Substitutions in a nanobody modelled against UNC-89

The starting design is a 112-residue nanobody that sits across a helix and a neighbouring strand and loop of the muscle M-line assembly protein UNC-89. All structures and effects described here are model predictions, untested by experiment.

Target sequence: MSRFQKAPAKPAVGKGAPEPAAKKEQGKGEAPVFDVCLPPKQEVVELSGVDFKVKIKGTQPIEVKWTFDGEPLDIDNNVNLEYEVDEDAGEYKLIITEASLDSDSGIYRCIAKNDYGEVFSECDLLLEEMPEHVKQALSEFNKK

Starting nanobody: EVQLVESGGGLVQAGGSLRLSCVASGITSRRNIMAWYRQPPGNERDWVATIIGDVTNYADSVKGRFTVSRDNAKNTLYLQMNSLEPEDTATYYCWDYNRNIWGQGTLVTVSS

The predicted pose of the binder on its target:
Amino acid sequence: MSRFQKAPAKPAVGKGAPEPAAKKEQGKGEAPVFDVCLPPKQEVVELSGVDFKVKIKGTQPIEVKWTFDGEPLDIDNNVNLEYEVDEDAGEYKLIITEASLDSDSGIYRCIAKNDYGEVFSECDLLLEEMPEHVKQALSEFNKK
Amino acid sequence: EVQLVESGGGLVQAGGSLRLSCVASGITSRRNIMAWYRQPPGNERDWVATIIGDVTNYADSVKGRFTVSRDNAKNTLYLQMNSLEPEDTATYYCWDYNRNIWGQGTLVTVSS
Repeated sequence: MSRFQKAPAKPAVGKGAPEPAAKKEQGKGEAPVFDVCLPPKQEVVELSGVDFKVKIKGTQPIEVKWTFDGEPLDIDNNVNLEYEVDEDAGEYKLIITEASLDSDSGIYRCIAKNDYGEVFSECDLLLEEMPEHVKQALSEFNKK
Repeated sequence: EVQLVESGGGLVQAGGSLRLSCVASGITSRRNIMAWYRQPPGNERDWVATIIGDVTNYADSVKGRFTVSRDNAKNTLYLQMNSLEPEDTATYYCWDYNRNIWGQGTLVTVSS
């Protein structure tokens, strides 16, 4: 929470402008904006891959953090997560390699912050049970 | 980035046959679970057939008439449809379960 500033949901959109006269001391910097947002919702069957891709512009440096249900994601210590970054293009992609129905459904939020503002984009990931025809085929495949 | 593209749909008379193809733009393997679904006009998308490795299964309504197969060297999934009936009229979609991606569909119309 404290590490990436628990951004309250209510001021989510384009909060680049600080105080009424604050622009003057910061020069011509621009708060982060999402050129590509997360979809508001993704519906994915369990044990499939899921990706979350954003494109962010704004005055560098831009700090980008990810949360799951409000808690920081520990990307480096989770073998089920992959993270691809192209800072020059402003492209960030978080990947869940095999989404678990029991633990991975929830709200994923990308938070971008610089000296001029903080914005976020979020996706509600809804996981569905494996279809019966998939369960049956997989069970048969595993018997071999 | 990875896309599925169906082809081979068209107009066919009842009793006829069609072979649908689904080409993947990325690597597939024997362990990938692939399926065919169809959406009849004005209805929900219904499951048709599933394949993983050499294992296949089929919806009751198509058993004995439809055959799913794959050619991993060509990254292509096939659906051979024989003894077609008017109720087989639908847009046919392929689905990569593991990536959770769908093709755009190919329309099959079976006239009586």

Numbering is sequential along each chain, not by antibody convention. Binder Tyr37, Trp47 and Thr50 hydrogen-bond to His133 of the target helix, while Ile33 of CDR1 and Ile52 and Val55 of CDR2 cover its later turns. CDR3 reaches target Val44 through Gly49. Below, substituted residues are always the binder's, and the residues they touch are the target's. The starting design is the first baseline.

Round 1 changes serine 29 to threonine, arginine 30 to aspartate and isoleucine 52 to leucine. Ser29 has no lasting contact, Arg30 grazes Phe141, and Ile52 rests on Ala137 and Phe141. The ranking is about level, so the baseline stays. Leu52 adds Leu138 and binder Asp54 forms a salt bridge with target Lys144, but contacts lost by binder Val55 and Asn57 may offset these gains.

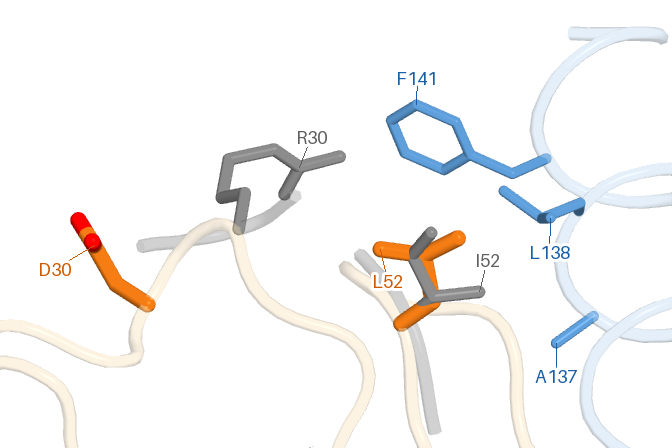
Isoleucine 52 to leucine and arginine 30 to aspartate, with old side chains gray, new ones orange, and target Ala137, Leu138 and Phe141 blue. Here and below, any dashes link polar atoms that lie close in one sampled model; the text follows the consensus of the predictions, so the two can differ.

Round 2 changes tyrosine 97 to proline and asparagine 98 to glutamine. Tyr97 lies against Val45, Met130 and Val134 and hydrogen-bonds to Glu46 and Ser48; Asn98 pairs with Gly49, backbone to backbone. The variant ranks far worse and cannot be placed reliably. Proline removes both the aromatic ring and a backbone NH, probably disrupting CDR3.

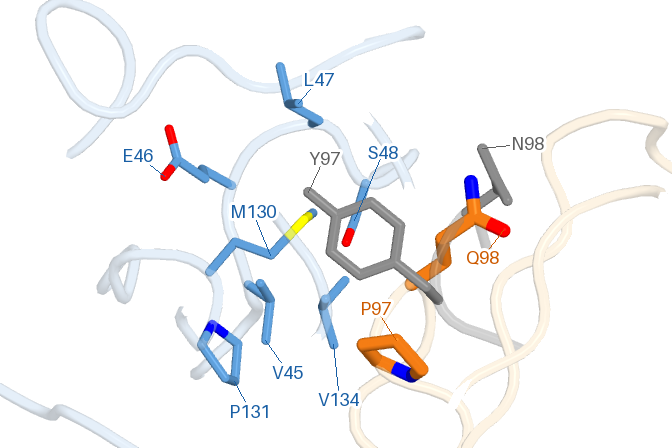
Tyrosine 97 to proline and asparagine 98 to glutamine, with target Val45, Ser48 and Met130.

Round 3 changes threonine 50 to glutamine, isoleucine 52 to valine and glycine 53 to asparagine. Thr50 bonds to His133, Ile52 covers Ala137 and Phe141, and Gly53 brushes Phe141. Predicted affinity falls sharply, leaving no dependable pose. Glutamine may crowd His133, while valine offers the helix less surface.

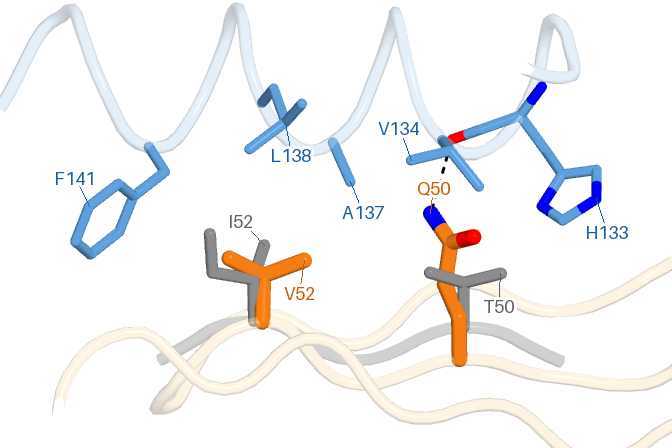
Threonine 50 to glutamine and isoleucine 52 to valine, with target His133, Ala137 and Phe141.

Round 4 changes isoleucine 52 to proline, at the same helix contact, and asparagine 100 to aspartate, beside Val44. The pair is predicted to destabilize the complex greatly. The binding geometry is uncertain, but proline could distort CDR2, and a charge may suit the nonpolar Val44 poorly.

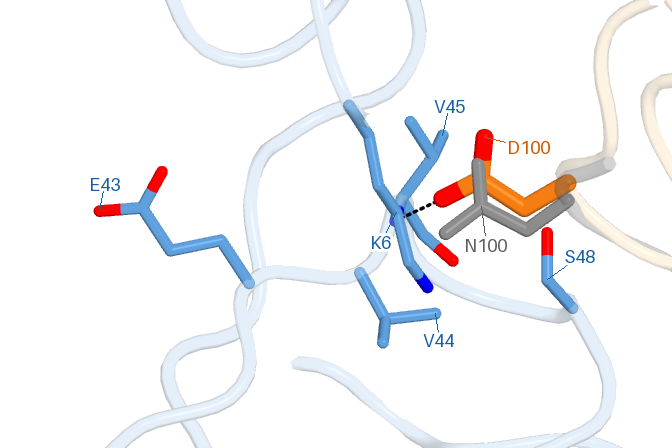
Asparagine 100 to aspartate, with target Glu43, Val44 and Ser48.

Round 5 changes isoleucine 52 to methionine, tryptophan 95 to tyrosine and tyrosine 97 to phenylalanine. Ile52 meets the helix, Trp95 touches Val45 and Pro131, and Tyr97 bridges Val45 and Val134. The variant is expected to be a much weaker binder. Without a trustworthy pose, contacts cannot show which substitution is responsible.

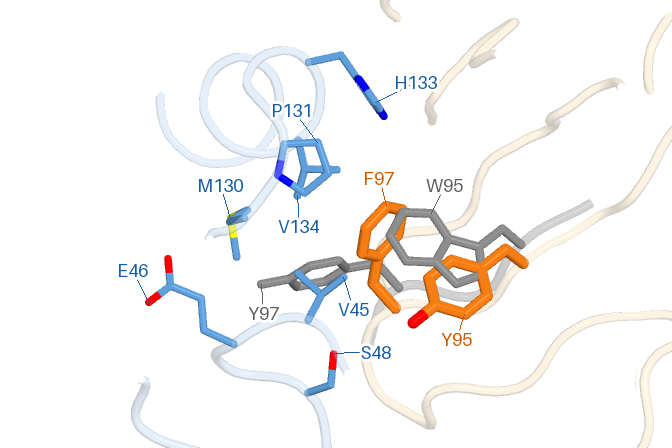
Tyrosine 97 to phenylalanine and tryptophan 95 to tyrosine, with target Val45, Pro131 and Val134.

Round 6 changes isoleucine 52 to tryptophan, tyrosine 97 to serine and asparagine 98 to aspartate, at contacts with Phe141, Met130 and Gly49 respectively. This is expected to hurt badly, and no clear pose emerges. Serine probably leaves a hydrophobic patch uncovered, and tryptophan may be too bulky.

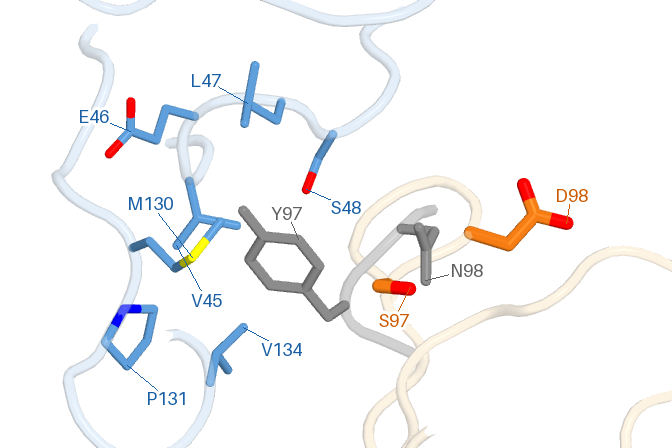
Tyrosine 97 to serine and asparagine 98 to aspartate, overlaid on the earlier pose, with target Val45 and Met130.

Round 7 changes serine 29 to isoleucine, isoleucine 52 to leucine and asparagine 100 to threonine. Ser29 has no stable partner, Ile52 touches Ala137 and Phe141, and Asn100 leans on Val44. The variant ranks better and becomes the baseline. Leu52 again adds Leu138, while Thr100 keeps Val44 and hydrogen-bonds to Ser48 and the Val45 backbone. Since Leu52 also featured in the neutral round 1, threonine is the likelier contributor, offering a methyl for packing and a hydroxyl for bonding.

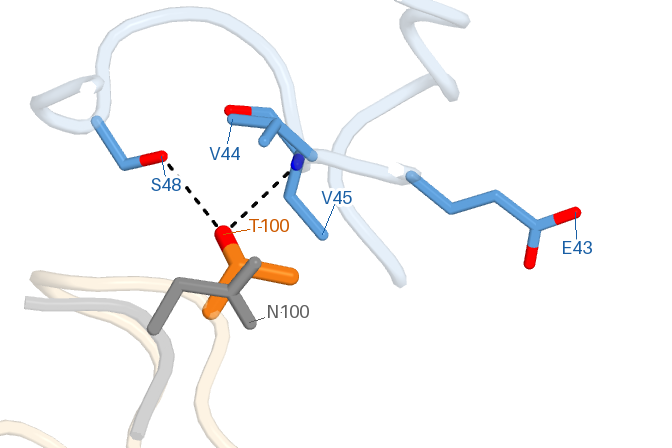
Asparagine 100 to threonine, with target Val44, Val45 and Ser48.

Round 8 changes arginine 30 to aspartate and isoleucine 33 to leucine. Arg30 has no persistent contact, while Ile33 sits against Val134 and Leu138. Predicted affinity rises, and both substitutions carry forward. Leu33 keeps the same partners and Asp30 finds none, so the contacts leave the gain unexplained.

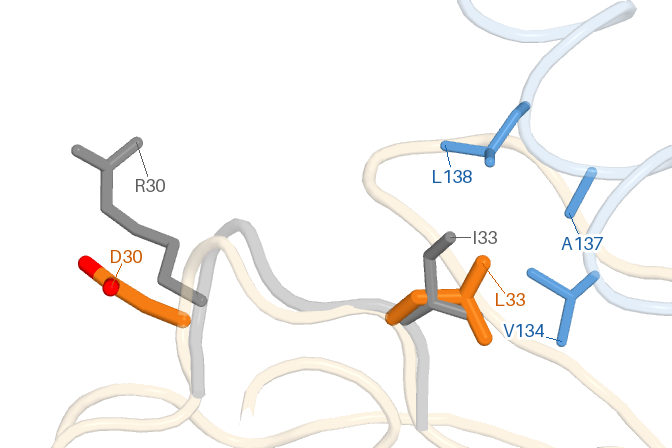
Isoleucine 33 to leucine and arginine 30 to aspartate, with target Val134 and Leu138.

Round 9 changes leucine 33 to valine and threonine 100 to asparagine. Leu33 covers Val134 and Leu138; Thr100 engages Val44, Val45 and Ser48. The design ranks much worse. Val33 retains its partners, but Asn100 only skims the target, suggesting that threonine's hydrogen bonds matter, although the shorter valine may also contribute.

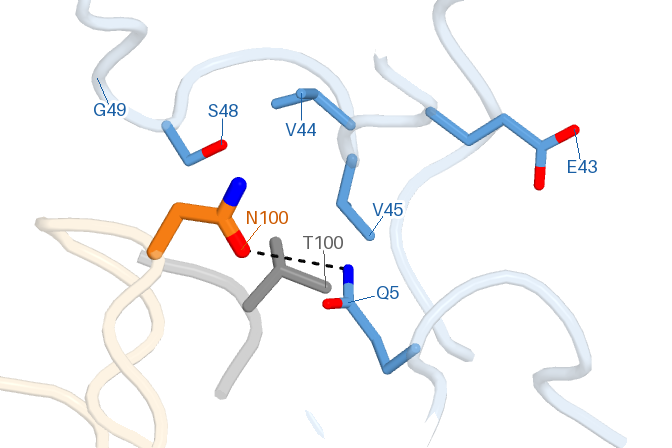
Threonine 100 to asparagine, with target Val44, Ser48 and Gly49.

Round 10 changes tryptophan 95 to tyrosine, asparagine 98 to arginine and threonine 100 to isoleucine. Trp95 now touches Val45, His133 and Val134, Asn98 pairs with Gly49, and Thr100 bonds to Val45 and Ser48. Predicted affinity falls steeply, with no reliable placement. The smaller ring at 95 and the missing hydroxyl at 100 are plausible causes.

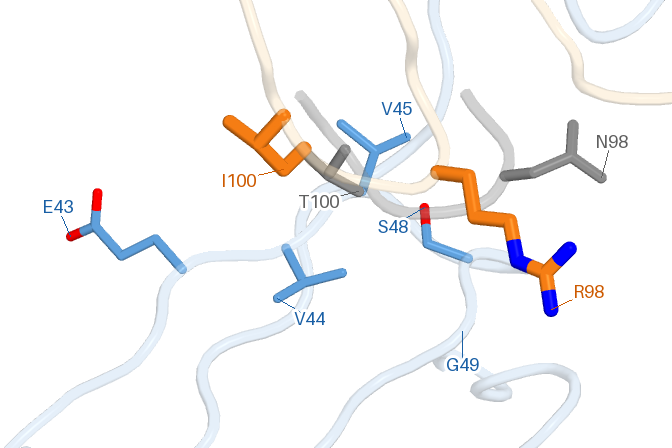
Threonine 100 to isoleucine and asparagine 98 to arginine, with target Val45, Ser48 and Gly49.

Round 11 changes threonine 28 to isoleucine, arginine 31 to glutamate and tyrosine 97 to phenylalanine. Only Tyr97 has steady contacts, lying against Val45, Ser48, Met130 and Val134 and bonding to the Glu46 backbone. The result is expected to be a stronger binder and becomes the baseline. Phe97 keeps the packing without that bond, so the hydroxyl appears dispensable. No new contact explains the gain, which could equally come from CDR1.

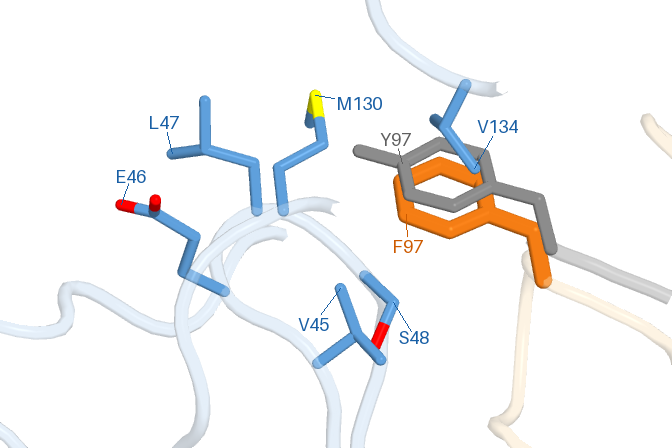
Tyrosine 97 to phenylalanine, with target Val45, Glu46, Met130 and Val134.

Round 12 changes tryptophan 95 to proline and arginine 99 to asparagine. Trp95 spans Val45 and the helix; Arg99 touches Gly49 and forms a salt bridge with Asp51. Together they are predicted to destabilize the complex severely. No convincing pose remains, plausibly because both the large ring and the charge pair are gone.

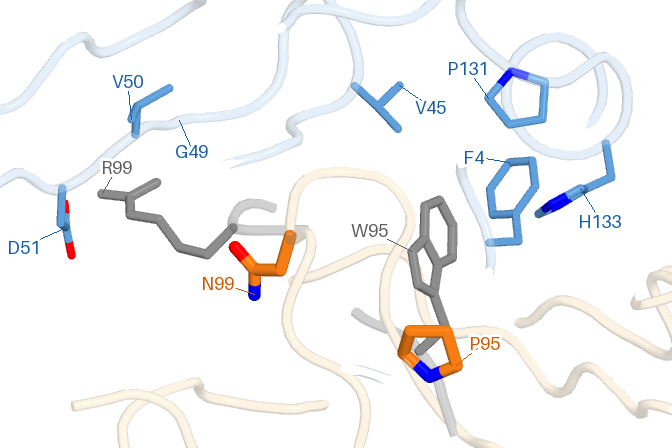
Tryptophan 95 to proline and arginine 99 to asparagine, overlaid on the earlier pose, with target Val45, Asp51 and His133.

Round 13 changes tryptophan 95 to tyrosine and threonine 100 to serine. Both original residues touch Val45, with Trp95 also reaching the helix. The variant ranks far worse. The nanobody shifts: Tyr95 bonds to Val45 and Ser48, and Ser100 to Gly49, but binder Tyr37 loses His133 and binder Leu33 loses Val134. The new polar contacts apparently cannot make up for a looser hold on the helix.

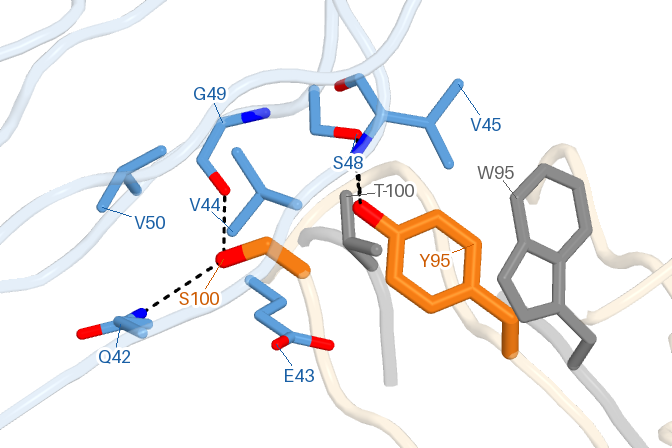
Threonine 100 to serine and tryptophan 95 to tyrosine, with target Val45, Ser48 and Gly49.

Round 14 changes leucine 33 to isoleucine, against Val134 and Leu138, and asparagine 98 to tyrosine, opposite Gly49. Predicted affinity is essentially unchanged, and the baseline stands. Both positions keep their partners, though a few contacts change elsewhere. Position 98 probably tolerates tyrosine because it bonds through its backbone.

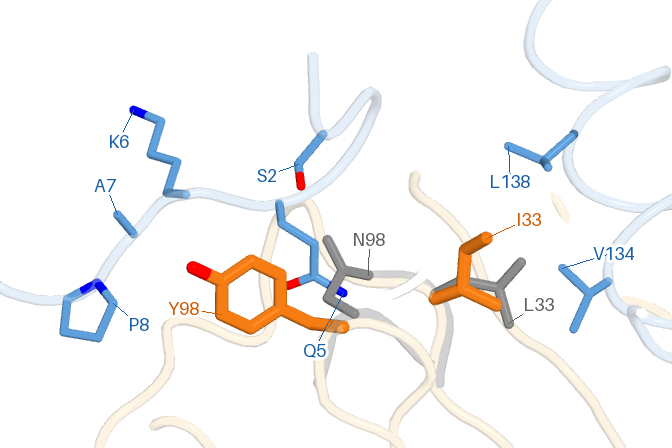
Leucine 33 to isoleucine and asparagine 98 to tyrosine, with the old binder overlaid on the new pose and target Gln5, Val134 and Leu138.

Round 15 changes arginine 99 to isoleucine and threonine 100 to valine. Arg99 pairs with Asp51, and Thr100 bonds to Val45 and Ser48. The substitutions are expected to hurt greatly, and the pose becomes uncertain. Valine matches threonine's shape, so the lost hydroxyl, the lost charge at 99 or both are likely responsible.

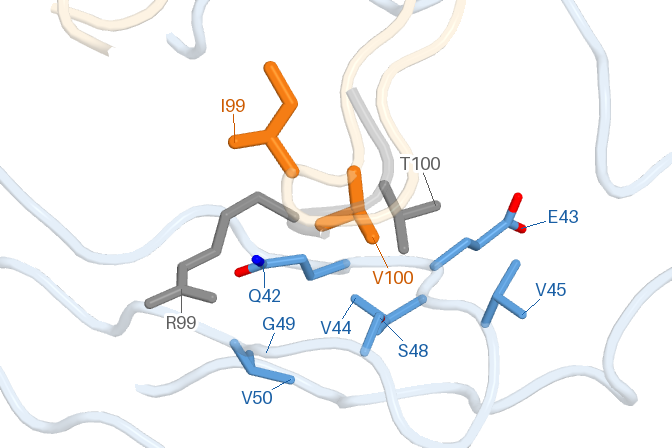
Threonine 100 to valine and arginine 99 to isoleucine, overlaid on the earlier pose, with target Val45, Ser48 and Gly49.

Round 16 changes tryptophan 95 to tyrosine and phenylalanine 97 to isoleucine, where both original rings contact Val45 and Val134. A much weaker binder is expected, with no settled pose. Smaller side chains probably underfill the space between strand and helix.

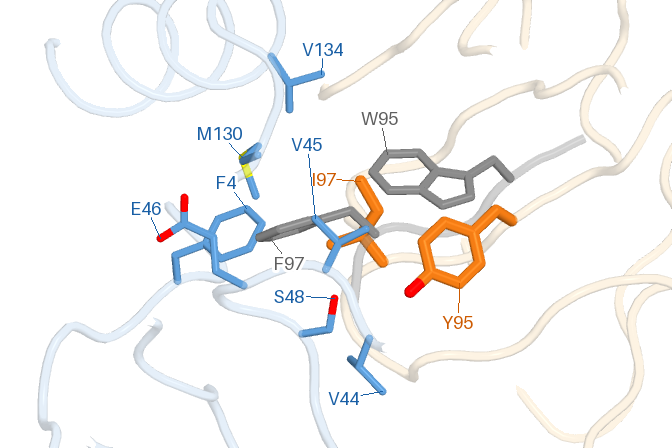
Phenylalanine 97 to isoleucine and tryptophan 95 to tyrosine, with target Val45, Met130 and Val134.

The best design is that of round 11, which ranks far better than the start and has a confidently predicted interface. It carries Ile28, Ile29, Asp30, Glu31, Leu33, Leu52, Phe97 and Thr100.

Final nanobody: EVQLVESGGGLVQAGGSLRLSCVASGIIIDENLMAWYRQPPGNERDWVATILGDVTNYADSVKGRFTVSRDNAKNTLYLQMNSLEPEDTATYYCWDFNRTIWGQGTLVTVSS

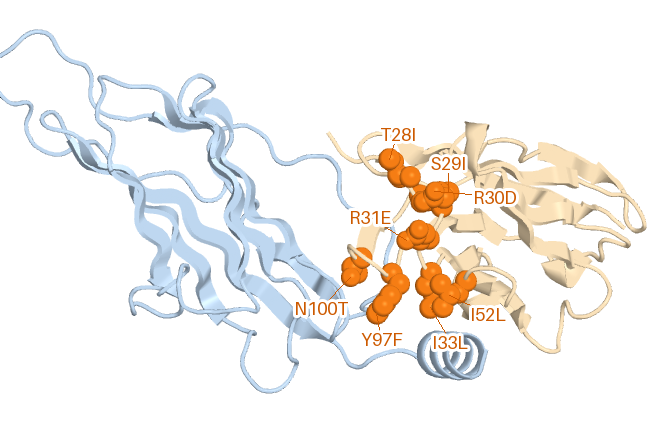
The final complex, with the target pale blue, the binder pale orange and substituted side chains as orange spheres.

The predictions favor a binder that holds the helix and the adjacent strand and loop together. On the helix, they favor aliphatic side chains at binder positions 33, 52 and 55 over target Val134, Ala137, Leu138 and Phe141, with binder Tyr37, Trp47 and Thr50 around target His133. In CDR3, they favor tryptophan at 95, an aromatic ring at 97, a backbone bond from 98 to target Gly49, arginine at 99 facing target Asp51, and threonine at 100. Binder positions 28 to 31 accept changes without making steady contacts. The predictions disfavor proline at the interface, smaller residues at 95, nonaromatic ones at 97 and loss of the polar contacts at 99 and 100, although each preference is inferred from substitutions made in combination.